An antibody Fv against a Wzt C-terminal domain-containing protein

Let us begin with the surface the antibody covered: a patch of strands and adjoining loops where arginines lay among acidic and small nonpolar residues. It belonged to our target, a bacterial Wzt C-terminal domain-containing protein.

The target sequence: MKVEIFTLCDAATADAGGKLNILGSFDRINAAAIPVTHPLCALAIKLRFERLEEGQKRIRISFMDTDGTAVMPTLEAATQVSFPPGEHSVTACLVLQIQQIKLPNYGEYSIDLAVDGRHEASIPFFVRPPLGQETES

The starting antibody: VH: QVQLQQWGAGLLKPSETLSLTCAVYGGSIRNYYWSWIRQPPGKGLEWIGEILDRRREKYNPSLKSRVTMSVDTSKNQFSLKVSSVTAADTAVYFCARRYADPDSGDVWGKGTTVTVSS VL: QSVLTQPPSASGTPGQRVSISCSGSSSNIGTMYVWWYQQLPGTAPKLLIFANNYRPSGVPDRFSGSKSGTSASLAISGLRSEDEADYYCAATEGSTGLMVFGTGTKVTVL

Predicted complex (target, then binder):
């Protein structure tokens, strides 16, 4: 399988036709002070599967700081991969709504994606002071 | 099909370090989460921790100060060390691949009996 | 101690149905998938049920899983002597990301 899309965004939807809509993809949160709570965002994921990978897929999402410490509960989801007659490749789209992420420190964070126990991707995101502001704490 | 073989010293004295190794056959060790689980005599299963390569490690908080796990990709093996053992560490220790493949499920080693003298 | 509670034992005669409960919390069973393991005497655990109610290939259809709220159940229909074993539920504790096991249930076939 391949990860075609894996991003944080302000909002996302998967429509009835299976199209993934992404509004405001980002990798940075500007915060005047820490700790900060980010009120709402989404995680948009698009996975490509080949014919031999038909069946139920279990998705695990882990959010952690630079030390590998979890910053929110692990998220689990499932998707059924089925192939229409004659199709050799299909995609699955997932949108995970994320509310009230508590971010204790400035710096780099990581989001890991695993499918059926296999680690498939990692993306970073960053919490920074606003431009031109000297560090407080 | 993936298979696990495990070995290590089965009899320890208090304060020694437990060291166990698990070899992976029929598949790559890379990009999978590998676990150690133990079972004291006549008791239930206890998760010790999991590791993904050398980057991601999670340990049972009650054991975290004494436990180290590692992966050797060149040998296709992963290992468990438990320092400062006591009689409470007497158990059968299993290595496993966490999370099922839809066709084969989880993969478990056969277990290694570890006895810590009192 | 695990955070998932099971009855310590259950029993039945051949052909009967036996159910095993597994009680947890909103942060584990309530939001995470439930797994069931069978452990025959002297052997490693074997996965029976994953993702609440799915059977891996080779697991007989007399084993079934279900989940409601913060509780899960394993049912064994048409009980057989070879089903005499210990049974464990498991789930990820979402607040920590750690796998936790149930306390275990010994099934006896009378």
């Amino acid at each position: 399988m391949k990860v075609e899309i894996f991003t944080l965004c302000d909002a996302a939807t998967a429509d009835a036709g299976g199209k993934l809509n992404i509004l405001g993809s980002f990798d940075r949160i500007n915060a005047a002070a820490i700790p900060v709570t980010h009120p709402l965002c989404a995680l948009a994921i698009k996975l490509r599967f080949e014919r031999l990978e038909e069946g139920q897929k279990r998705i695990r999402i882990s959010f952690m700081d630079t030390d590998g410490t979890a910053v929110m509960p692990t998220l689990e989801a499932a998707t059924q991969v089925s192939f229409p007659p004659g199709e050799h490749s299909v995609t699955a789209c997932l949108v995970l709504q994320i509310q009230q992420i508590k971010l204790p420190n400035y710096g780099e964070y990581s989001i890991d994606l695993a499918v059926d126990g296999r680690h498939e991707a990692s993306i970073p995101f960053f919490v920074r002071p606003p431009l031109g502001q000297e560090t407080e704490s | 099909q993936v298979q696990l073989q495990q070995w290590g010293a089965g009899l320890l004295k208090p304060s020694e370090t437990l060291s166990l190794t698990c070899a992976v056959y029929g598949g790559s060790i890379r990009n999978y989460y590998w676990s150690w689980i133990r079972q004291p005599p006549g008791k239930g299963l206890e998760w010790i921790g999991e590791i993904l390569d050398r980057r991601r490690e999670k340990y049972n908080p009650s054991l975290k100060s004494r436990v180290t796990m590692s992966v050797d990709t060149s040998k296709n093996q992963f290992s468990l060390k438990v320092s400062s053992v006591t009689a409470a560490d007497t158990a059968v220790y299993f290595c496993a691949r966490r999370y099922a493949d839809p066709d084969s499920g989880d993969v478990w080693g056969k277990g290694t009996t570890v006895t810590v003298s009192s | 101690q695990s955070v998932l509670t099971q009855p310590p034992s259950a029993s039945g005669t051949p052909g009967q149905r036996v159910s095993i409960s597994c009680s947890g919390s909103s942060s584990n069973i309530g939001t995470m998938y439930v797994w069931w393991y069978q452990q025959l005497p002297g052997t490693a655990p074997k996965l029976l049920i994953f993702a609440n109610n799915y059977r891996p290939s080779g697991v007989p259809d007399r084993f079934s899983g279900s989940k409601s709220g913060t509780s899960a159940s394993l049912a064994i229909s048409g009980l057989r002597s070879e089903d005499e074993a210990d049974y464990y539920c498991a789930a990820t504790e979402g607040s920590t990301g750690l796998m936790v096991f149930g306390t275990g249930t010994k099934v006896t076939v009378l």

All structures and binding effects here were computed, and none was measured. Antibody residues are labelled heavy-chain or light-chain and numbered sequentially along each chain. Each design was compared with the incumbent, the best so far.

1. Light-chain Y33F changed a CDR-L1 tyrosine that lay against target R58, E76, A77 and A78. The predicted effect on binding was strongly favorable, and this design became the incumbent. Phenylalanine kept that packing and a backbone hydrogen bond to E76, giving up the bond to A78's backbone. Perhaps burying the hydroxyl had cost more than its bond repaid.

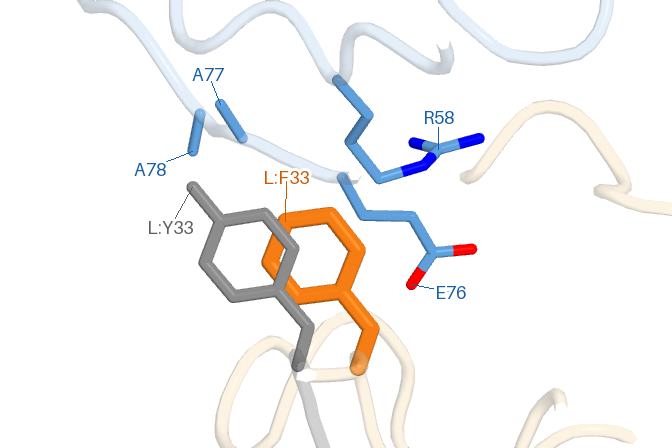
Light-chain Y33F, with the old side chain gray, the new one orange, and target R58, E76, A77 and A78 blue. These views use one predicted model apiece and draw its polar contacts as dashes; the description keeps to bonds found in a majority of the models.

2. Heavy-chain N31H/Y33R altered CDR-H1, where the asparagine touched target R118 and paired backbones with H119, while the tyrosine grazed target R60, H119 and their neighbors. The prediction was a large loss in affinity. No reliable binding pose emerged. Arginine may have been repelled by R60, though histidine could share the blame.

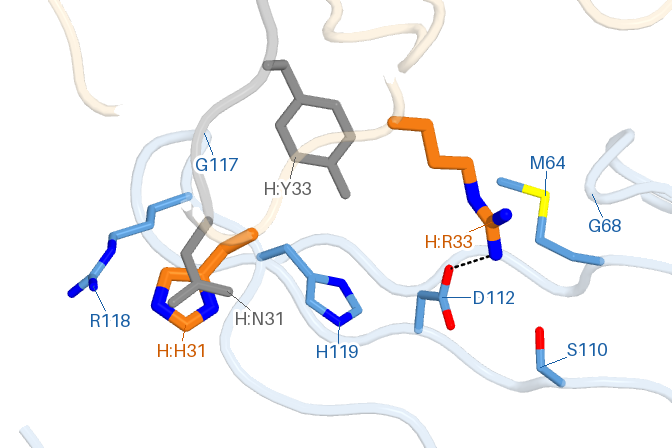
Heavy-chain N31H/Y33R with target D112, G117, R118 and H119.

3. Heavy-chain N31G/Y99F replaced the same asparagine and a CDR-H3 tyrosine that hydrogen-bonded to target R60 and touched G117. With the incumbent as baseline, the pair sharply lowered predicted affinity. The pose was uncertain, but glycine could have loosened its loop, and phenylalanine had no hydroxyl to offer R60.

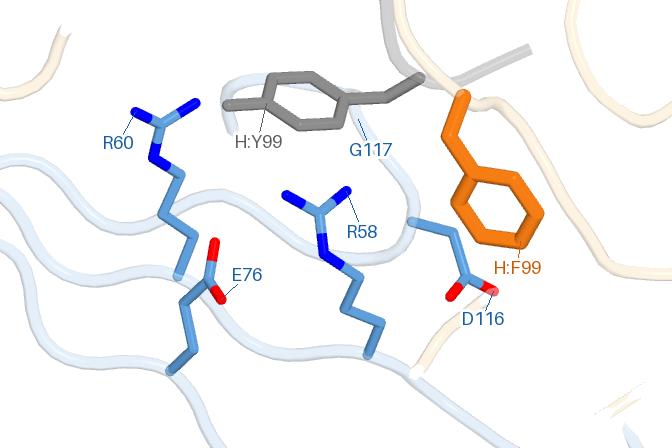
Heavy-chain Y99F with target R58, R60 and G117.

4. Heavy-chain E50Y came with light-chain M32K. The glutamate had formed a salt bridge with target R60, and the methionine had rested on target T74 and E76. This variant was predicted to engage far less strongly than the incumbent. It could not be placed confidently; losing either the charge pair or methionine's nonpolar contact might have been responsible.

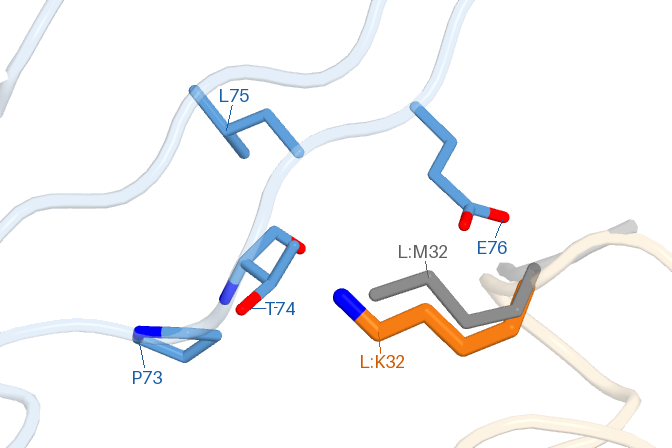
Light-chain M32K, laid onto the earlier pose, with target T74 and E76.

5. Heavy-chain Y33W enlarged the ring that skimmed target R60, D112, A114, G117 and H119. Against the incumbent, computed binding came out far worse. Without a dependable pose, we can only suspect that this spot had little room for a larger side chain.

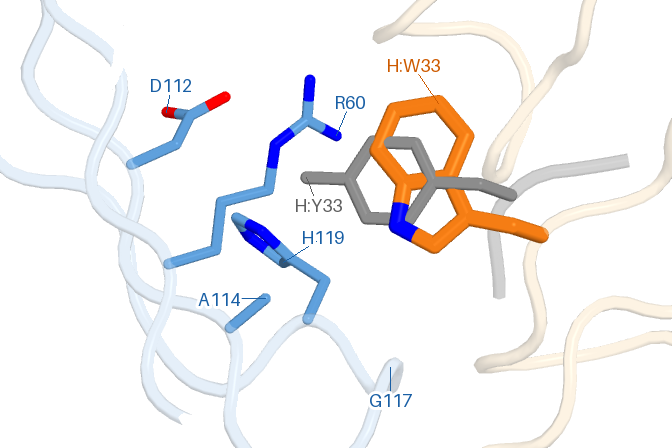
Heavy-chain Y33W, laid onto the earlier pose, with target R60, D112 and H119.

6. Now take heavy-chain R56K with light-chain G97R. The CDR-H2 arginine had touched target M64, hydrogen-bonded to S110 and S122, and formed a salt bridge with D112; the CDR-L3 glycine's backbone had bonded to target R60. The predicted verdict was strongly unfavorable. The pose was unresolved. Lysine may have thinned the bonding network, or the added arginine may have repelled R60.

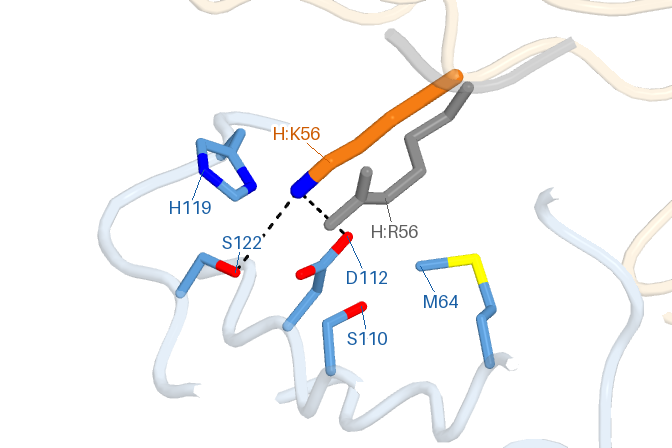
Heavy-chain R56K with target M64, S110, D112 and S122.

7. Heavy-chain R55Y replaced the neighboring arginine, which hydrogen-bonded to target H119. The computed result was a loss in affinity. Tyrosine made no lasting contact with the target, suggesting that the rigid ring could not reach where the flexible arginine had.

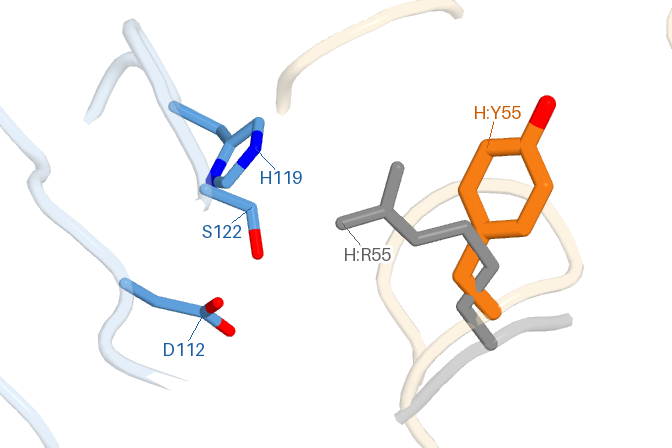
Heavy-chain R55Y with target D112, H119 and S122.

8. Heavy-chain R56K returned, at the position facing target M64, S110, D112 and S122, alongside light-chain T96N, where threonine brushed target A70. Relative to the incumbent, predicted affinity fell steeply. Asparagine still brushed A70, and lysine kept every contact except the S122 hydrogen bond. Arginine's branched, bond-donating tip may therefore have mattered beyond its charge, although this substitution was never tested alone.

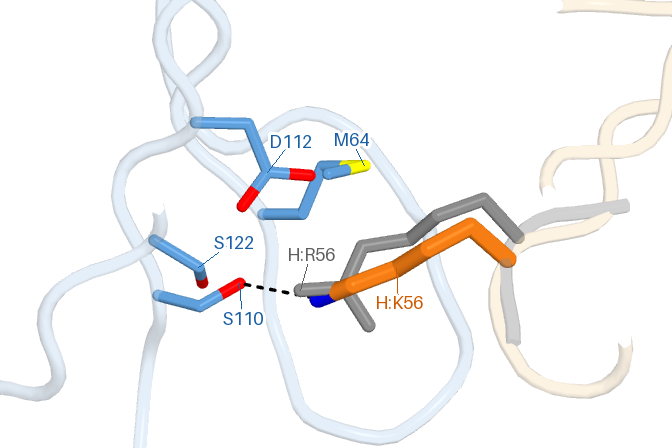
Heavy-chain R56K beside target M64, S110, D112 and S122.

9. Light-chain F33Y/T96M changed the phenylalanine lying on target R58, E76, A77 and A78, plus the threonine near target A70. The variant was expected to bind much more weakly than the incumbent. No trustworthy pose emerged. Restoring the hydroxyl plausibly undid the first design's gain, and methionine may have added its own cost.

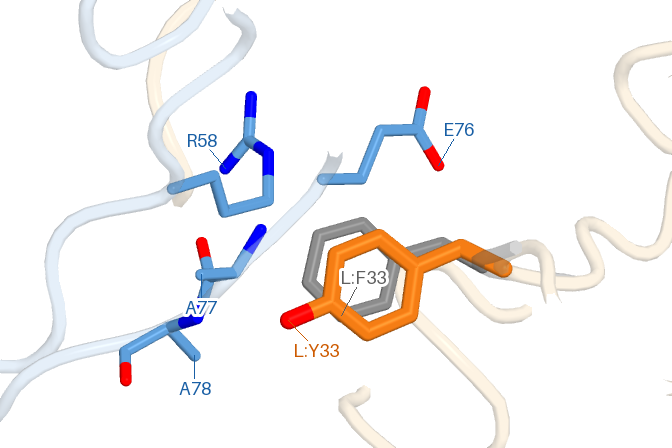
Light-chain F33Y, laid onto the earlier pose, with target R58, E76, A77 and A78.

10. Light-chain G94D gave a side chain to a CDR-L3 glycine that paired backbones with target T74. Modelled binding was far worse than the incumbent's. The geometry was uncertain, but aspartate may have been too bulky or too charged for so close an approach.

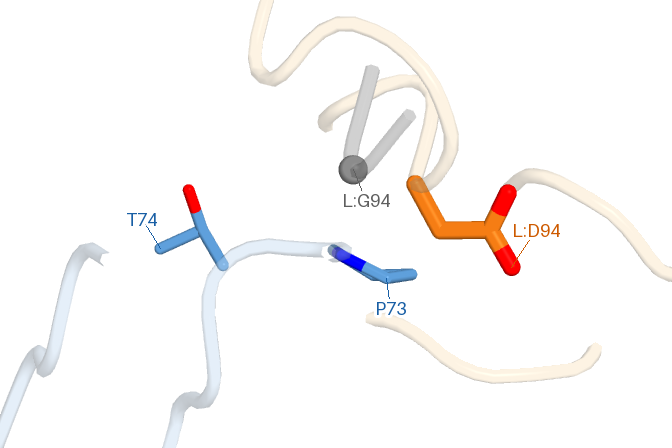
Light-chain G94D with target P73 and T74.

11. Heavy-chain A100D, at a CDR-H3 alanine that scarcely reached target R58, came with light-chain G94A, again opposite target T74. The predicted effect was favorable, and both substitutions entered the incumbent. The new alanine preserved the backbone pairing. Aspartate formed a salt bridge and a backbone hydrogen bond with R58 and bonded to target G117's backbone, despite the like charge of D116 nearby. Meanwhile, heavy-chain R56 gained packing on target D112, and heavy-chain Y99 lost its contacts with target R60 and G117. The new charge pair may have helped, as may alanine's stiffening of its loop.

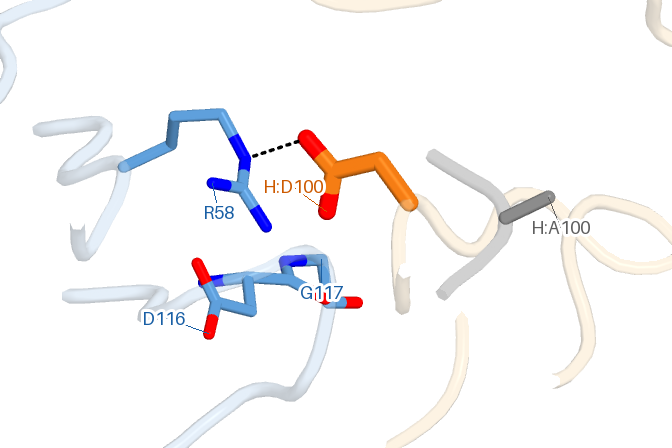
Heavy-chain A100D with target R58, D116 and G117.

12. Heavy-chain R98Q/D106N neutralized two CDR-H3 charges. The arginine had formed a salt bridge with target E76 while sitting near target R60; the aspartate had no persistent target contact. The prediction was a gain in affinity, and both were carried forward. Neither new residue held a steady target contact, but heavy-chain Y99 now hydrogen-bonded to target R58 and R60, and heavy-chain N31 leaned on target H119. Some packing on target D112 and D116 was lost. Relieving repulsion near R60 possibly outweighed the sacrificed salt bridge, though the two substitutions were not separated.

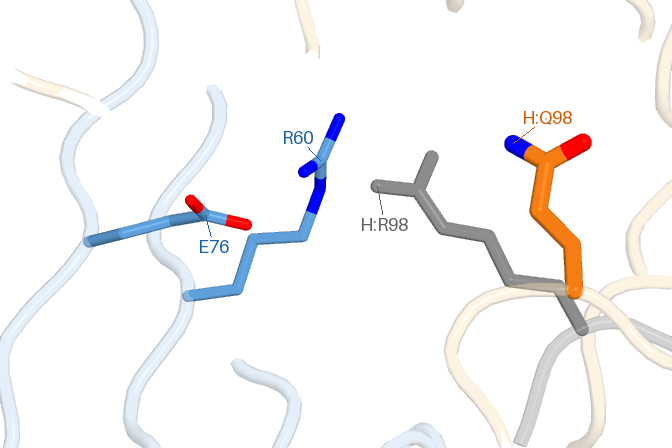
Heavy-chain R98Q with target R60 and E76.

13. Heavy-chain D101G removed an aspartate at the fringe of target R58 and D116, while light-chain F33D replaced the ring spanning target R58, E76, A77 and A78. From the incumbent's baseline, predicted affinity dropped sharply. Glycine only grazed D116. The new aspartate made a salt bridge with R58, but lost the other packing and put negative charge beside E76. Heavy-chain Y99 also lost its hydrogen bonds. A charge pair seemingly could not replace a broad aromatic contact, though glycine may have contributed.

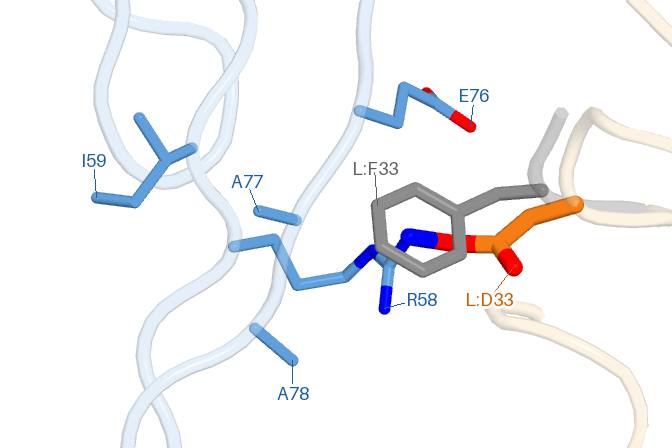
Light-chain F33D with target R58, E76, A77 and A78.

14. Heavy-chain Y99T shortened the tyrosine that lay on target R60, hydrogen-bonded to it, and bonded through its backbone to target R58. The variant was predicted to engage less strongly than the incumbent. Threonine instead bonded to target D116's backbone and touched G117, while heavy-chain D100 regained a salt bridge with R58. Apparently these did not compensate for leaving R60.

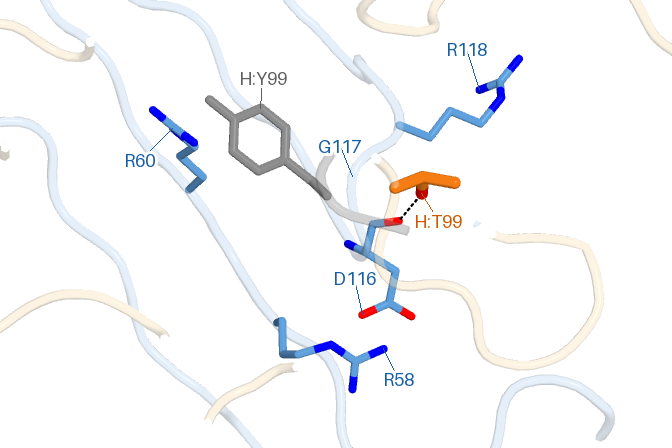
Heavy-chain Y99T with target R58, R60, D116 and G117.

The best overall was therefore design 12, carrying heavy-chain R98Q/A100D/D106N and light-chain Y33F/G94A. Its interface was confidently modelled, and its predicted binding was far better than the starting antibody's.

Its sequence: VH: QVQLQQWGAGLLKPSETLSLTCAVYGGSIRNYYWSWIRQPPGKGLEWIGEILDRRREKYNPSLKSRVTMSVDTSKNQFSLKVSSVTAADTAVYFCARQYDDPDSGNVWGKGTTVTVSS VL: QSVLTQPPSASGTPGQRVSISCSGSSSNIGTMFVWWYQQLPGTAPKLLIFANNYRPSGVPDRFSGSKSGTSASLAISGLRSEDEADYYCAATEASTGLMVFGTGTKVTVL

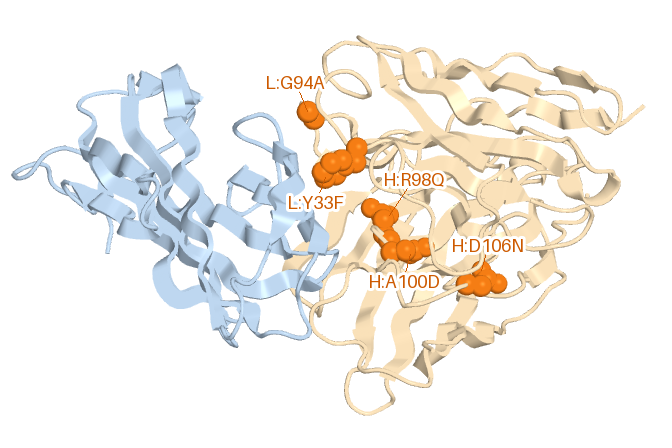
The final complex, with the target pale blue, the antibody pale orange, and side chains differing from the start as orange spheres.

So what did this target want? On the light chain, the predictions favored phenylalanine at position 33, lying across target R58 and E76 through A78, and a small, uncharged residue at 94, pairing backbones with target T74. On the heavy chain, they favored arginine at 56 for target D112 and the nearby serines, tyrosine at 99 for target R60, and keeping N31, Y33 and R55 around target H119. Heavy-chain aspartate at 100 and neutral amides at 98 and 106 were also favored, though, like several of these preferences, only on the evidence of paired substitutions. The predictions argued against extra positive charge near target R60, larger residues at heavy-chain 33, polar groups at light-chain 33, and aspartate at light-chain 94.